Minibinder design against an OsmC family protein

The target is an OsmC family protein from Gammaproteobacteria, possibly a single domain of it.

Target sequence: MSRPLLNGIDLEALTAYTEQVAAVPADAISSYGIEAHWRGGVHSEIRTLNQSLGDTLIEKDFRFDVGEPEQLLGDNRYPTPQEYLLGGMAGCMMVGFVAGATSNGIRLDEVKLTITGGSGFAWLPRRRPAGADRIC

Starting binder sequence: MKIILEVRARNPENVISTFLRVVFRMLNDDDDDEALLDAIEILESGPRARVSLEIGRYNVRIDAETEPDSDSTTTTIRIVVRI

Predicted complex (target, then binder):
């Protein structure tokens, strides 16, 4: 029988995982990485490396391309570096928000994040003390 | 930078407090229980409420609206964060 889901999350599994890492904190340690491969001009292809979570190896092979608009010497075929940085921040906030709401029994009907910034904002969250790093 | 979080959710009576706890944790670790509780009190004071506050170096405006008296009781929250 499938377990009931809240917001698409198996709450019993979430609770069990939370108790596991409280008992063995090393089980929550994760490592991950990417490779960026230059493809000419301002185009690069990003490839994910494998992830570890505690003693578990999680094999990954995701790829995505990075570029620029024509005004910045690209061909406007791929998201910009800044858009990926904002996307990563939004994804991190979304995971934290949804996990937090779900662990407190709240059913979510809609969640939308909108993040806007200008030149330079994409790297400010990465260099800020504590706050931006803690959102994940 | 500007961040807008828009949420529509169902839960009888604790939706606002729970959302704010999650958001405050995302913006500021664990030091602002007094500011959090003050904001919750204001936002729960009626079916529509608004609060503006500073959390660390963030300027935050929160608007909440709760539809009472239905099987699908719904709370809508809009949070705008500026740096």
């Amino acid at each position: 029988m499938s377990r009931p889901l809240l917001n698409g999350i198996d709450l019993e599994a979430l609770t069990a995982y939370t108790e596991q890492v409280a008992a063995v904190p090393a089980d929550a340690i994760s490592s991950y990485g990417i490779e960026a491969h230059w493809r000419g001009g301002v185009h690069s292809e990003i490839r994910t490396l494998n992830q570890s979570l505690g003693d578990t190896l999680i094999e990954k092979d995701f790829r995505f391309d990075v570029g620029e608009p024509e005004q910045l010497l690209g061909d406007n075929r791929y998201p910009t570096p800044q858009e990926y940085l904002l996307g990563g921040m939004a994804g991190c906030m979304m995971v934290g928000f949804v996990a937090g709401a779900t662990s407190n029994g709240i059913r979510l009907d809609e969640v939308k994040l909108t993040i806007t910034g200008g030149s330079g904002f994409a790297w400010l969250p990465r260099r800020r003390p504590a706050g931006a790093d803690r959102i994940c | 930078m500007k961040i807008i979080l828009e949420v529509r959710a169902r839960n009888p009576e604790n939706v606002i407090s729970t959302f704010l706890r999650v958001v405050f944790r995302m913006l500021n670790d664990d030091d602002d229980d007094e500011a959090l509780l003050d904001a919750i009190e204001i936002l729960e004071s009626g079916p529509r409420a608004r609060v503006s506050l500073e959390i660390g170096r963030y300027n935050v405006r929160i608007d909440a609206e709760t539809e009472p008296d239905s099987d699908s009781t719904t709370t809508t929250i809009r949070i705008v964060v500026r740096i």

All structures and changes in binding were predicted by computation, and none was confirmed by measurement.

Mutant 1. With M1L and K2V, the binder's engagement with the target was predicted to be impaired relative to the starting design. Both positions lie in the binder's first strand, which paired with a target strand through backbone hydrogen bonds. M1 had packed against the target's M89 and I115, whereas leucine only grazed these and their neighbors. V2 kept the backbone bond to target T116. The shorter, branched leucine may have filled the site less well than methionine, though K2V could also have contributed. Neither edit was kept.

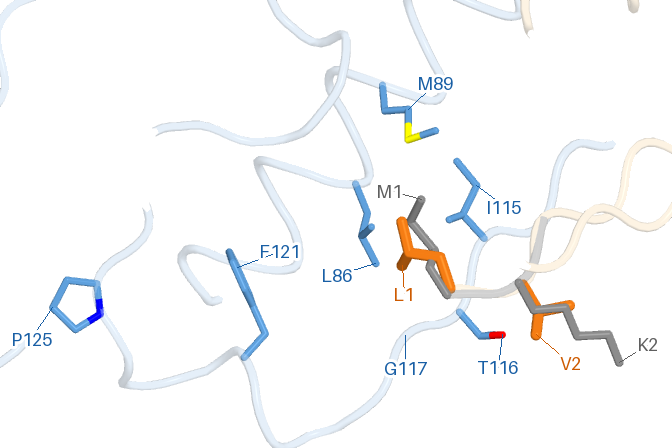
M1L and K2V near target M89, I115 and T116, with old side chains in gray, new ones in orange and target residues in blue. In every panel, a dashed line is a polar contact in that particular model; a bond that most other predictions lack is treated as absent in the text.

Mutant 2. The R10I, F19K, R57H variant was predicted to be a worse binder than the best design so far, still the starting one. I10 kept the backbone bond to target R107 but lost arginine's salt bridge to D109. In the binder's first helix, F19 had packed against target F97, I106 and L108, while lysine reached only I106. Binder A9 also lost target L108, and loop position 57 made no steady contact either way. Putting a charge against a hydrophobic patch was a plausible cost, but the edits were not separated. All three were dropped.

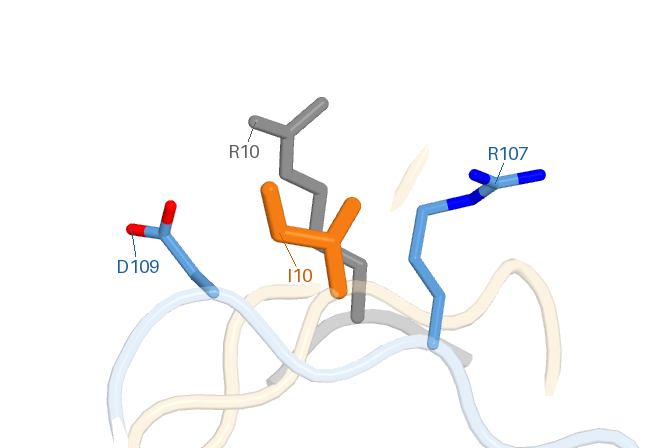
R10I beside target R107 and D109.

Mutant 3. The short version for E6L and A9E: likely no change in binding. L6 kept the backbone bond to target K112 and gave up the salt bridge to it. At the end of the same strand, E9 packed against target I106 as well as alanine's partner, L108. The binder's helix traded contacts with target N104 and I106 for more with F97. Either the salt bridge mattered little or the new packing offset its loss. The edits were not retained.

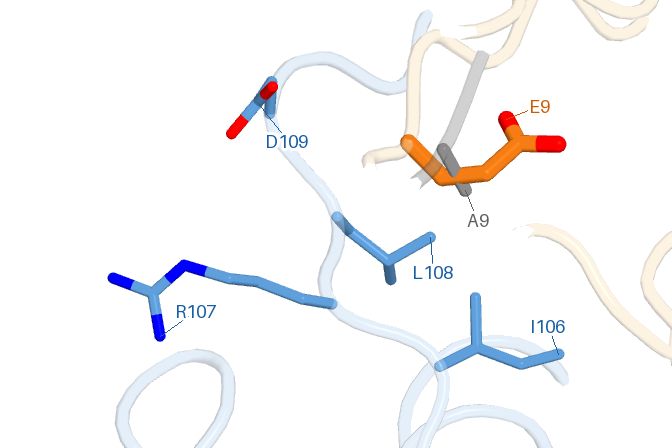
A9E with target I106, R107, L108 and D109.

Mutant 4. In the model, M1H and L5Y rendered the binder far less sticky toward the target. H1 left methionine's partners, target M89 and I115, and lay against G117 and W123 instead. Y5 kept leucine's contacts with target F97 and L113 and added M93. The loss of hydrophobic packing at position 1 echoed mutant 1, but tyrosine's hydroxyl may also have been costly in such nonpolar surroundings. Both edits were discarded.

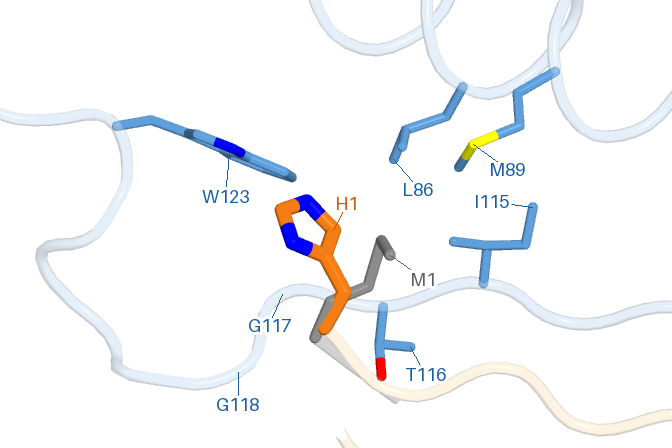
M1H among target M89, I115, G117 and W123.

Mutant 5. When the binder took on R8H and A9D, its predicted engagement was preserved. H8 kept the backbone bonds to target D109 and E110 but lost both of arginine's salt bridges to them. D9 packed against target I106 and L108, and the binder's helix shifted its contacts toward F97, much as in mutant 3. Again the strand pairing survived and salt bridges went without a net penalty, perhaps because exposed charges are already well satisfied by water. The starting design stayed in place.

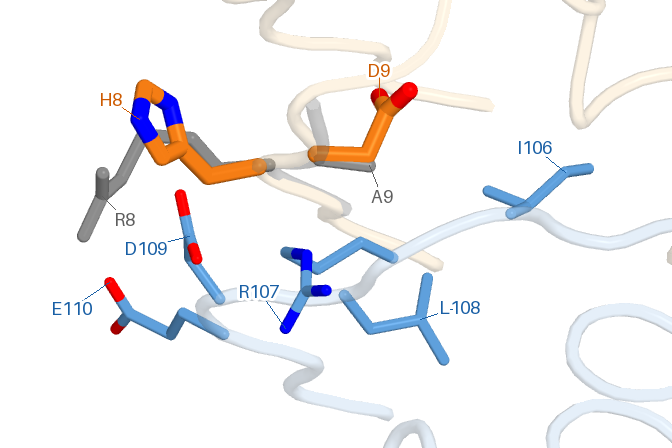
R8H and A9D along the target stretch from I106 to E110.

Mutant 6. Against this target, the E6D, M26Y variant was predicted to be about as good a binder as the best design so far. The shorter D6 lay against target K112 without forming the salt bridge. In the binder's helix, M26 had packed against target M93 and F97, while tyrosine held only F97, which binder V23 now reached too. A larger ring thus brought no evident advantage, and neither edit was adopted.

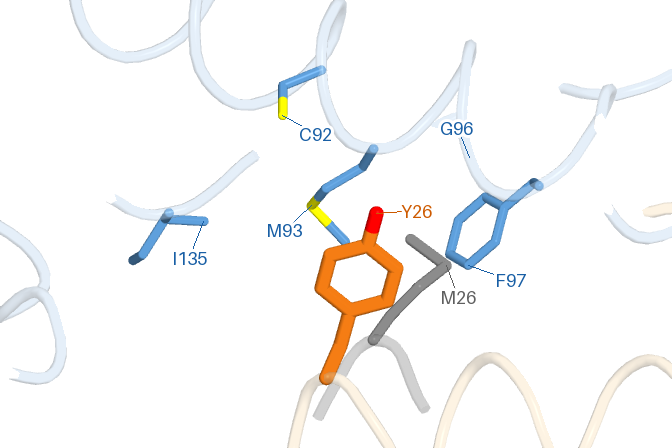
M26Y near target C92, M93, G96 and F97.

Mutant 7. For T18I and Y58L, the short version was likely no change in binding. T18, in the binder's helix, had packed against target N104 and I106. Isoleucine settled against F97, G100 and N104, a reasonable home for a nonpolar side chain. Position 58, in the binder's third strand, stayed clear of the target. Other gains and losses may have cancelled, as binder F19 picked up target L113 while binder L5 lost it. The edits were set aside.

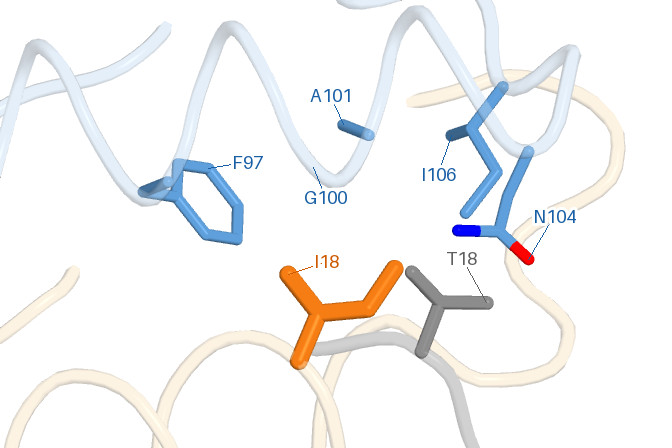
T18I near target F97, G100, N104 and I106, with the old binder laid onto the new pose.

Mutant 8. I4H and V7M made the modelled binder far less sticky. H4 kept the backbone bond to target T114. V7 had packed against target F97 and V111, whereas methionine held only F97. The binder also lost its salt bridge to target K112 and contacts from A9 to L108 and from F19 to I106. Both edits removed beta-branched residues, which favor strand geometry, so the paired strand may have become less well seated. Neither was carried forward.

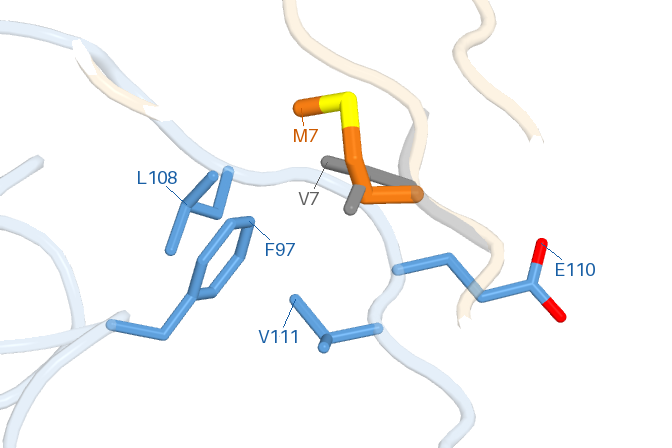
V7M beside target F97, L108 and V111.

Mutant 9. With V7L, F19T and V23I, engagement was expected to be preserved. L7 lost target V111, T19 kept only F97 of phenylalanine's three partners, and I23 just brushed F97. Binder A9 lost target L108 as well. The thinner contacts did not explain the even result. They did suggest that losing V111 was not enough to account for mutant 8, and that position 19 could tolerate a small neutral residue. The best design so far was unchanged.

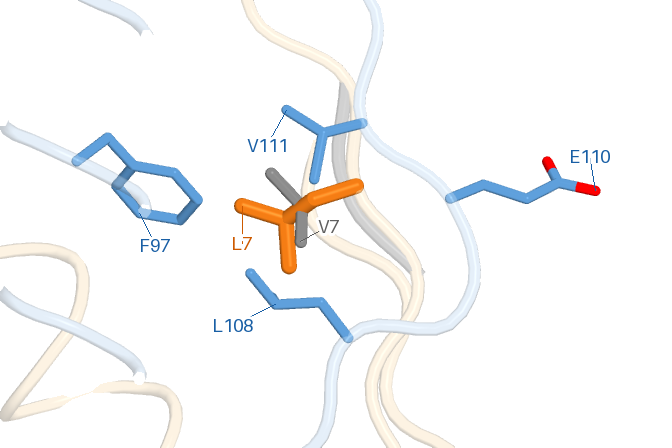
V7L beside target F97, L108 and V111.

Mutant 10. The L5F, D29N variant was predicted to bind about as well as the best design so far. F5 kept target F97 and L113 and added M93, just as tyrosine had, while loop position 29 made no steady contact. There was evidently room for a ring, which pointed to H1 or the tyrosine hydroxyl as the trouble in mutant 4. These edits were not kept either.

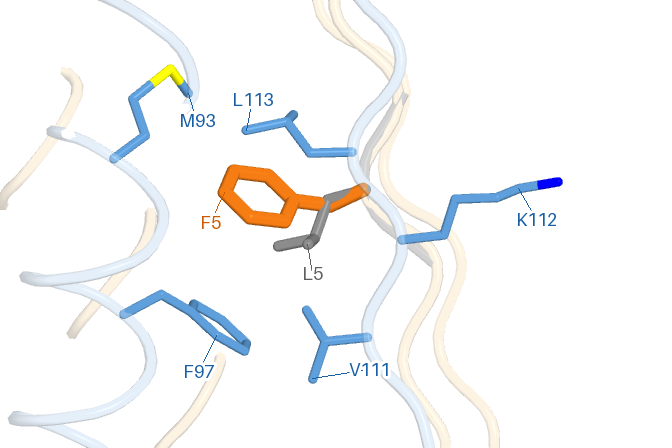
L5F among target M93, F97, V111 and L113.

Mutant 11. The short version for I4V, N14K and M26V: likely better binding. V4 remained beta-branched and kept the backbone bond to target T114. In the loop before the binder's helix, N14 had made no steady contact, but the longer lysine reached target N104. V26 packed against target C92 and M93 in place of M93 and F97, while binder V15 gained F97 and T18 gained F97 and G100. A smaller residue at 26 may have let the two helices sit closer, though no edit could be credited alone. All three were carried forward in the new best design so far.

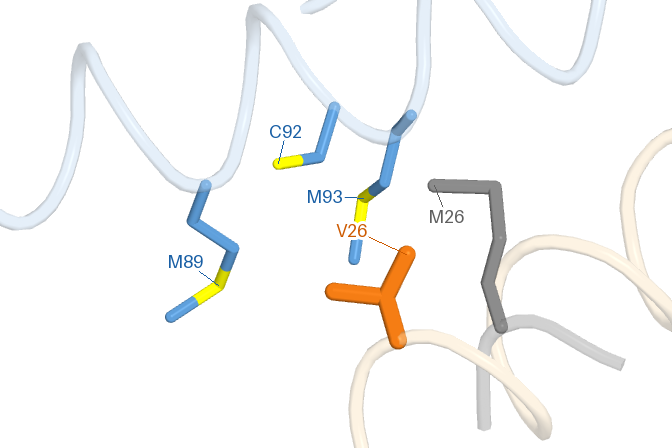
M26V near target M89, C92 and M93, with the old binder laid onto the new pose.

Mutant 12. In the prediction, E6M and N11K rendered the binder stickier than mutant 11. M6 kept the backbone bond to target K112 and exchanged the salt bridge for packing against E110. Loop residue N11 had no steady contact in mutant 11, and lysine only brushed target I106. These modest changes did not clearly explain the gain, particularly as other replacements of E6 had come without one. Both edits were kept.

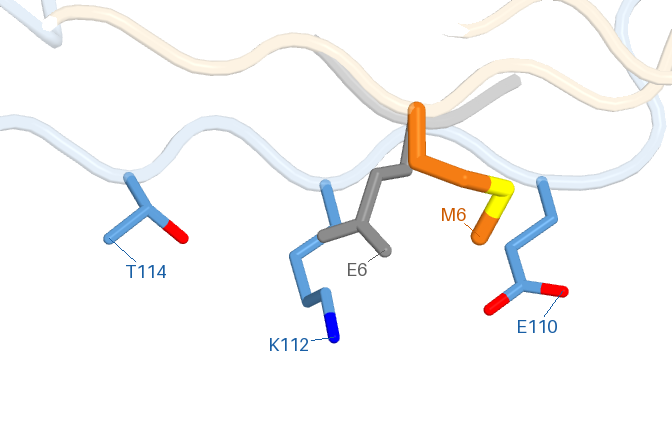
E6M beside target E110, K112 and T114.

Mutant 13. Once the binder took on R10T and T18V, its predicted engagement was enhanced over mutant 12. R10 had formed a salt bridge with target D109 but also sat close to the like-charged R107. Threonine removed that repulsion along with the bridge, kept the backbone bond and added another hydrogen bond to R107. V18 kept threonine's packing against target F97 and G100, and binder K14 took over the hydrogen bond to N104. Binder M6 lost its contact with target E110. A neutral polar group by R107 and a nonpolar one by F97 could each have helped. This became the best design so far.

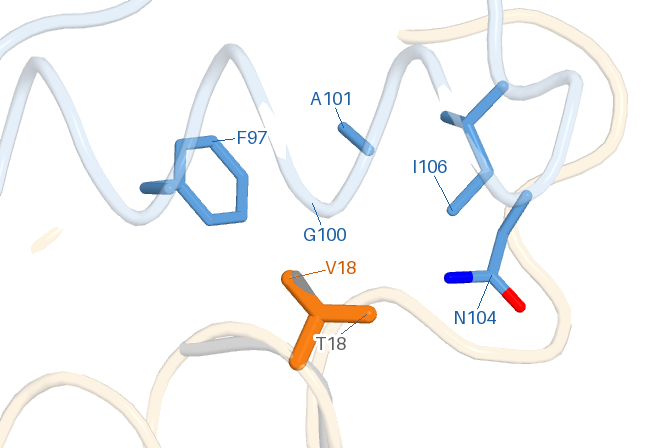
T18V near target F97, G100 and N104.

Mutant 14. Toward the target, the K2E, M6E variant was predicted to be a worse binder than mutant 13. E2 kept the backbone bond to target T116, and E6 restored the salt bridge to K112. Binder R8 gained a bridge to target D109, and K11 reached N104 and G105. However, binder K14 let go of target N104 and V7 lost V111. The added salt bridges apparently did not make up for these losses, and the edits were dropped.

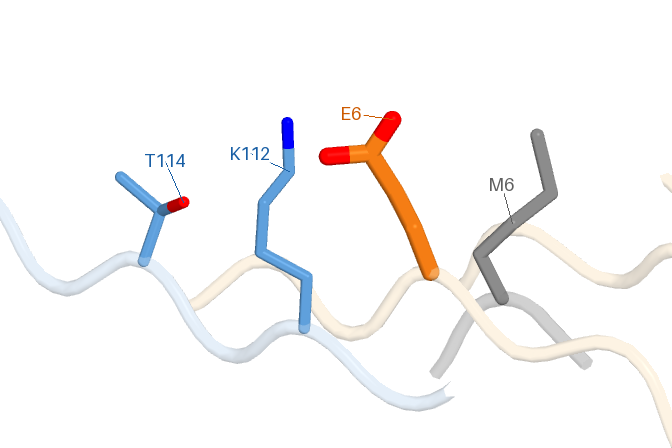
M6E beside target K112 and T114.

Mutant 15. For M6E, V22T and T74L, the short version was likely worse binding. The same two salt bridges returned, and binder K14 and V7 lost the same contacts. T22 packed against target M93 and G96 as valine had, but brought a hydroxyl to that nonpolar surface. Binder loop position 74 went from grazing target D109 to grazing R107. The resemblance to mutant 14 suggested M6E as a shared cause. None of the edits was kept.

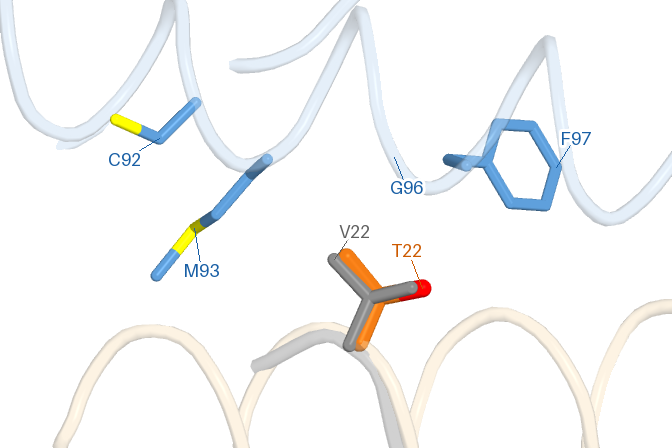
V22T near target C92, M93, G96 and F97.

Mutant 16. I3S, V22H and V26Q left the modelled binder less sticky than mutant 13. I3 had packed against target M93 and I115, which serine hardly reached. H22 kept target M93 and G96 and added a hydrogen bond to the backbone of C92, but Q26 lost both of valine's contacts, and binder L27 lost M93. All three edits put polar groups around target M93, and the new hydrogen bond seemingly could not repay the lost hydrophobic packing. They were discarded.

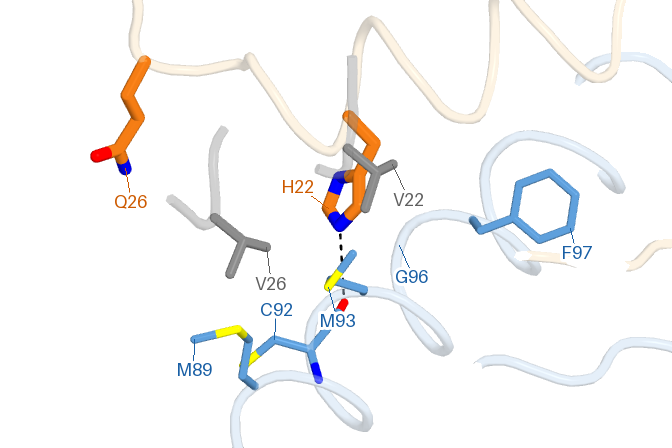
V22H and V26Q facing target M89, C92, M93, G96 and F97.

Mutant 17. With M6E and T74L, engagement was predicted to be impaired relative to mutant 13. L74 packed against target D109, which threonine had only grazed. The salt bridges to target K112 and D109 reappeared, and binder K14 again lost N104, although V7 kept V111 this time. Every return to E6 had thus coincided with worse predicted binding and the loss of the K14 contact, which implicated M6E, though it was never tried alone. These edits were also dropped.

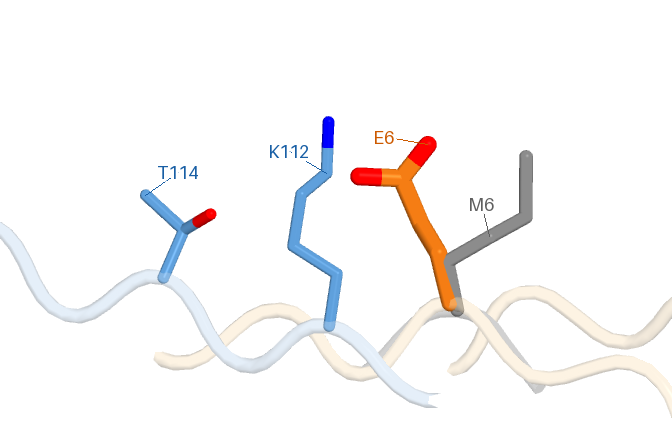
M6E with target K112 and T114.

The best design overall was mutant 13, which carried I4V, E6M, R10T, N11K, N14K, T18V and M26V. It was predicted to bind far better than the starting design, and its interface was modelled with confidence.

Final binder sequence: MKIVLMVRATKPEKVISVFLRVVFRVLNDDDDDEALLDAIEILESGPRARVSLEIGRYNVRIDAETEPDSDSTTTTIRIVVRI

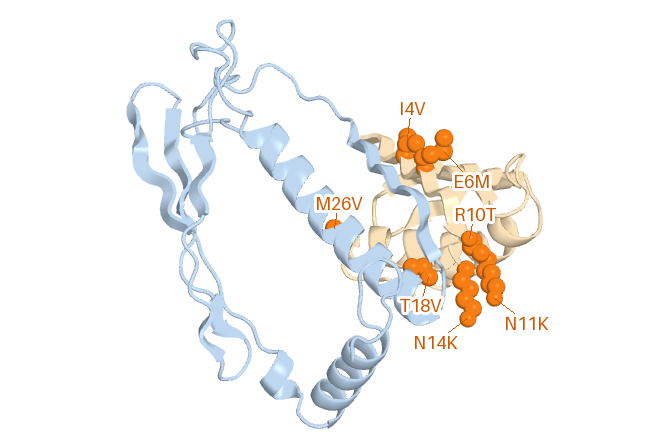
The whole final complex, with the target in pale blue, the binder in pale orange and side chains that differ from the start as orange spheres.

The predictions favored a binder that paired its first strand with target R107 to T116, through backbone bonds from positions 2, 4, 6, 8 and 10, and laid a helix over the hydrophobic surface around target M93 and F97. On the strand, they favored methionine at 1, nonpolar residues at 3, 5 and 7, and a beta-branched residue at 4. On the helix, they favored compact valines at 18, 22 and 26, close to target G100, G96 and C92, supported by V15, F19, V23 and L27. At the rim, the preferred combination was methionine at 6, threonine at 10 beside target R107, and lysine at 14 reaching N104.

Most edits came in groups, so the warnings are inferences. The predictions disfavored replacing M1, pairing histidine at 4 with methionine at 7, putting lysine at 19 or polar residues around target M93, and restoring glutamate at 6. Extra bulk and extra salt bridges brought no predicted gain, while intact strand pairing and snug nonpolar packing marked the best designs.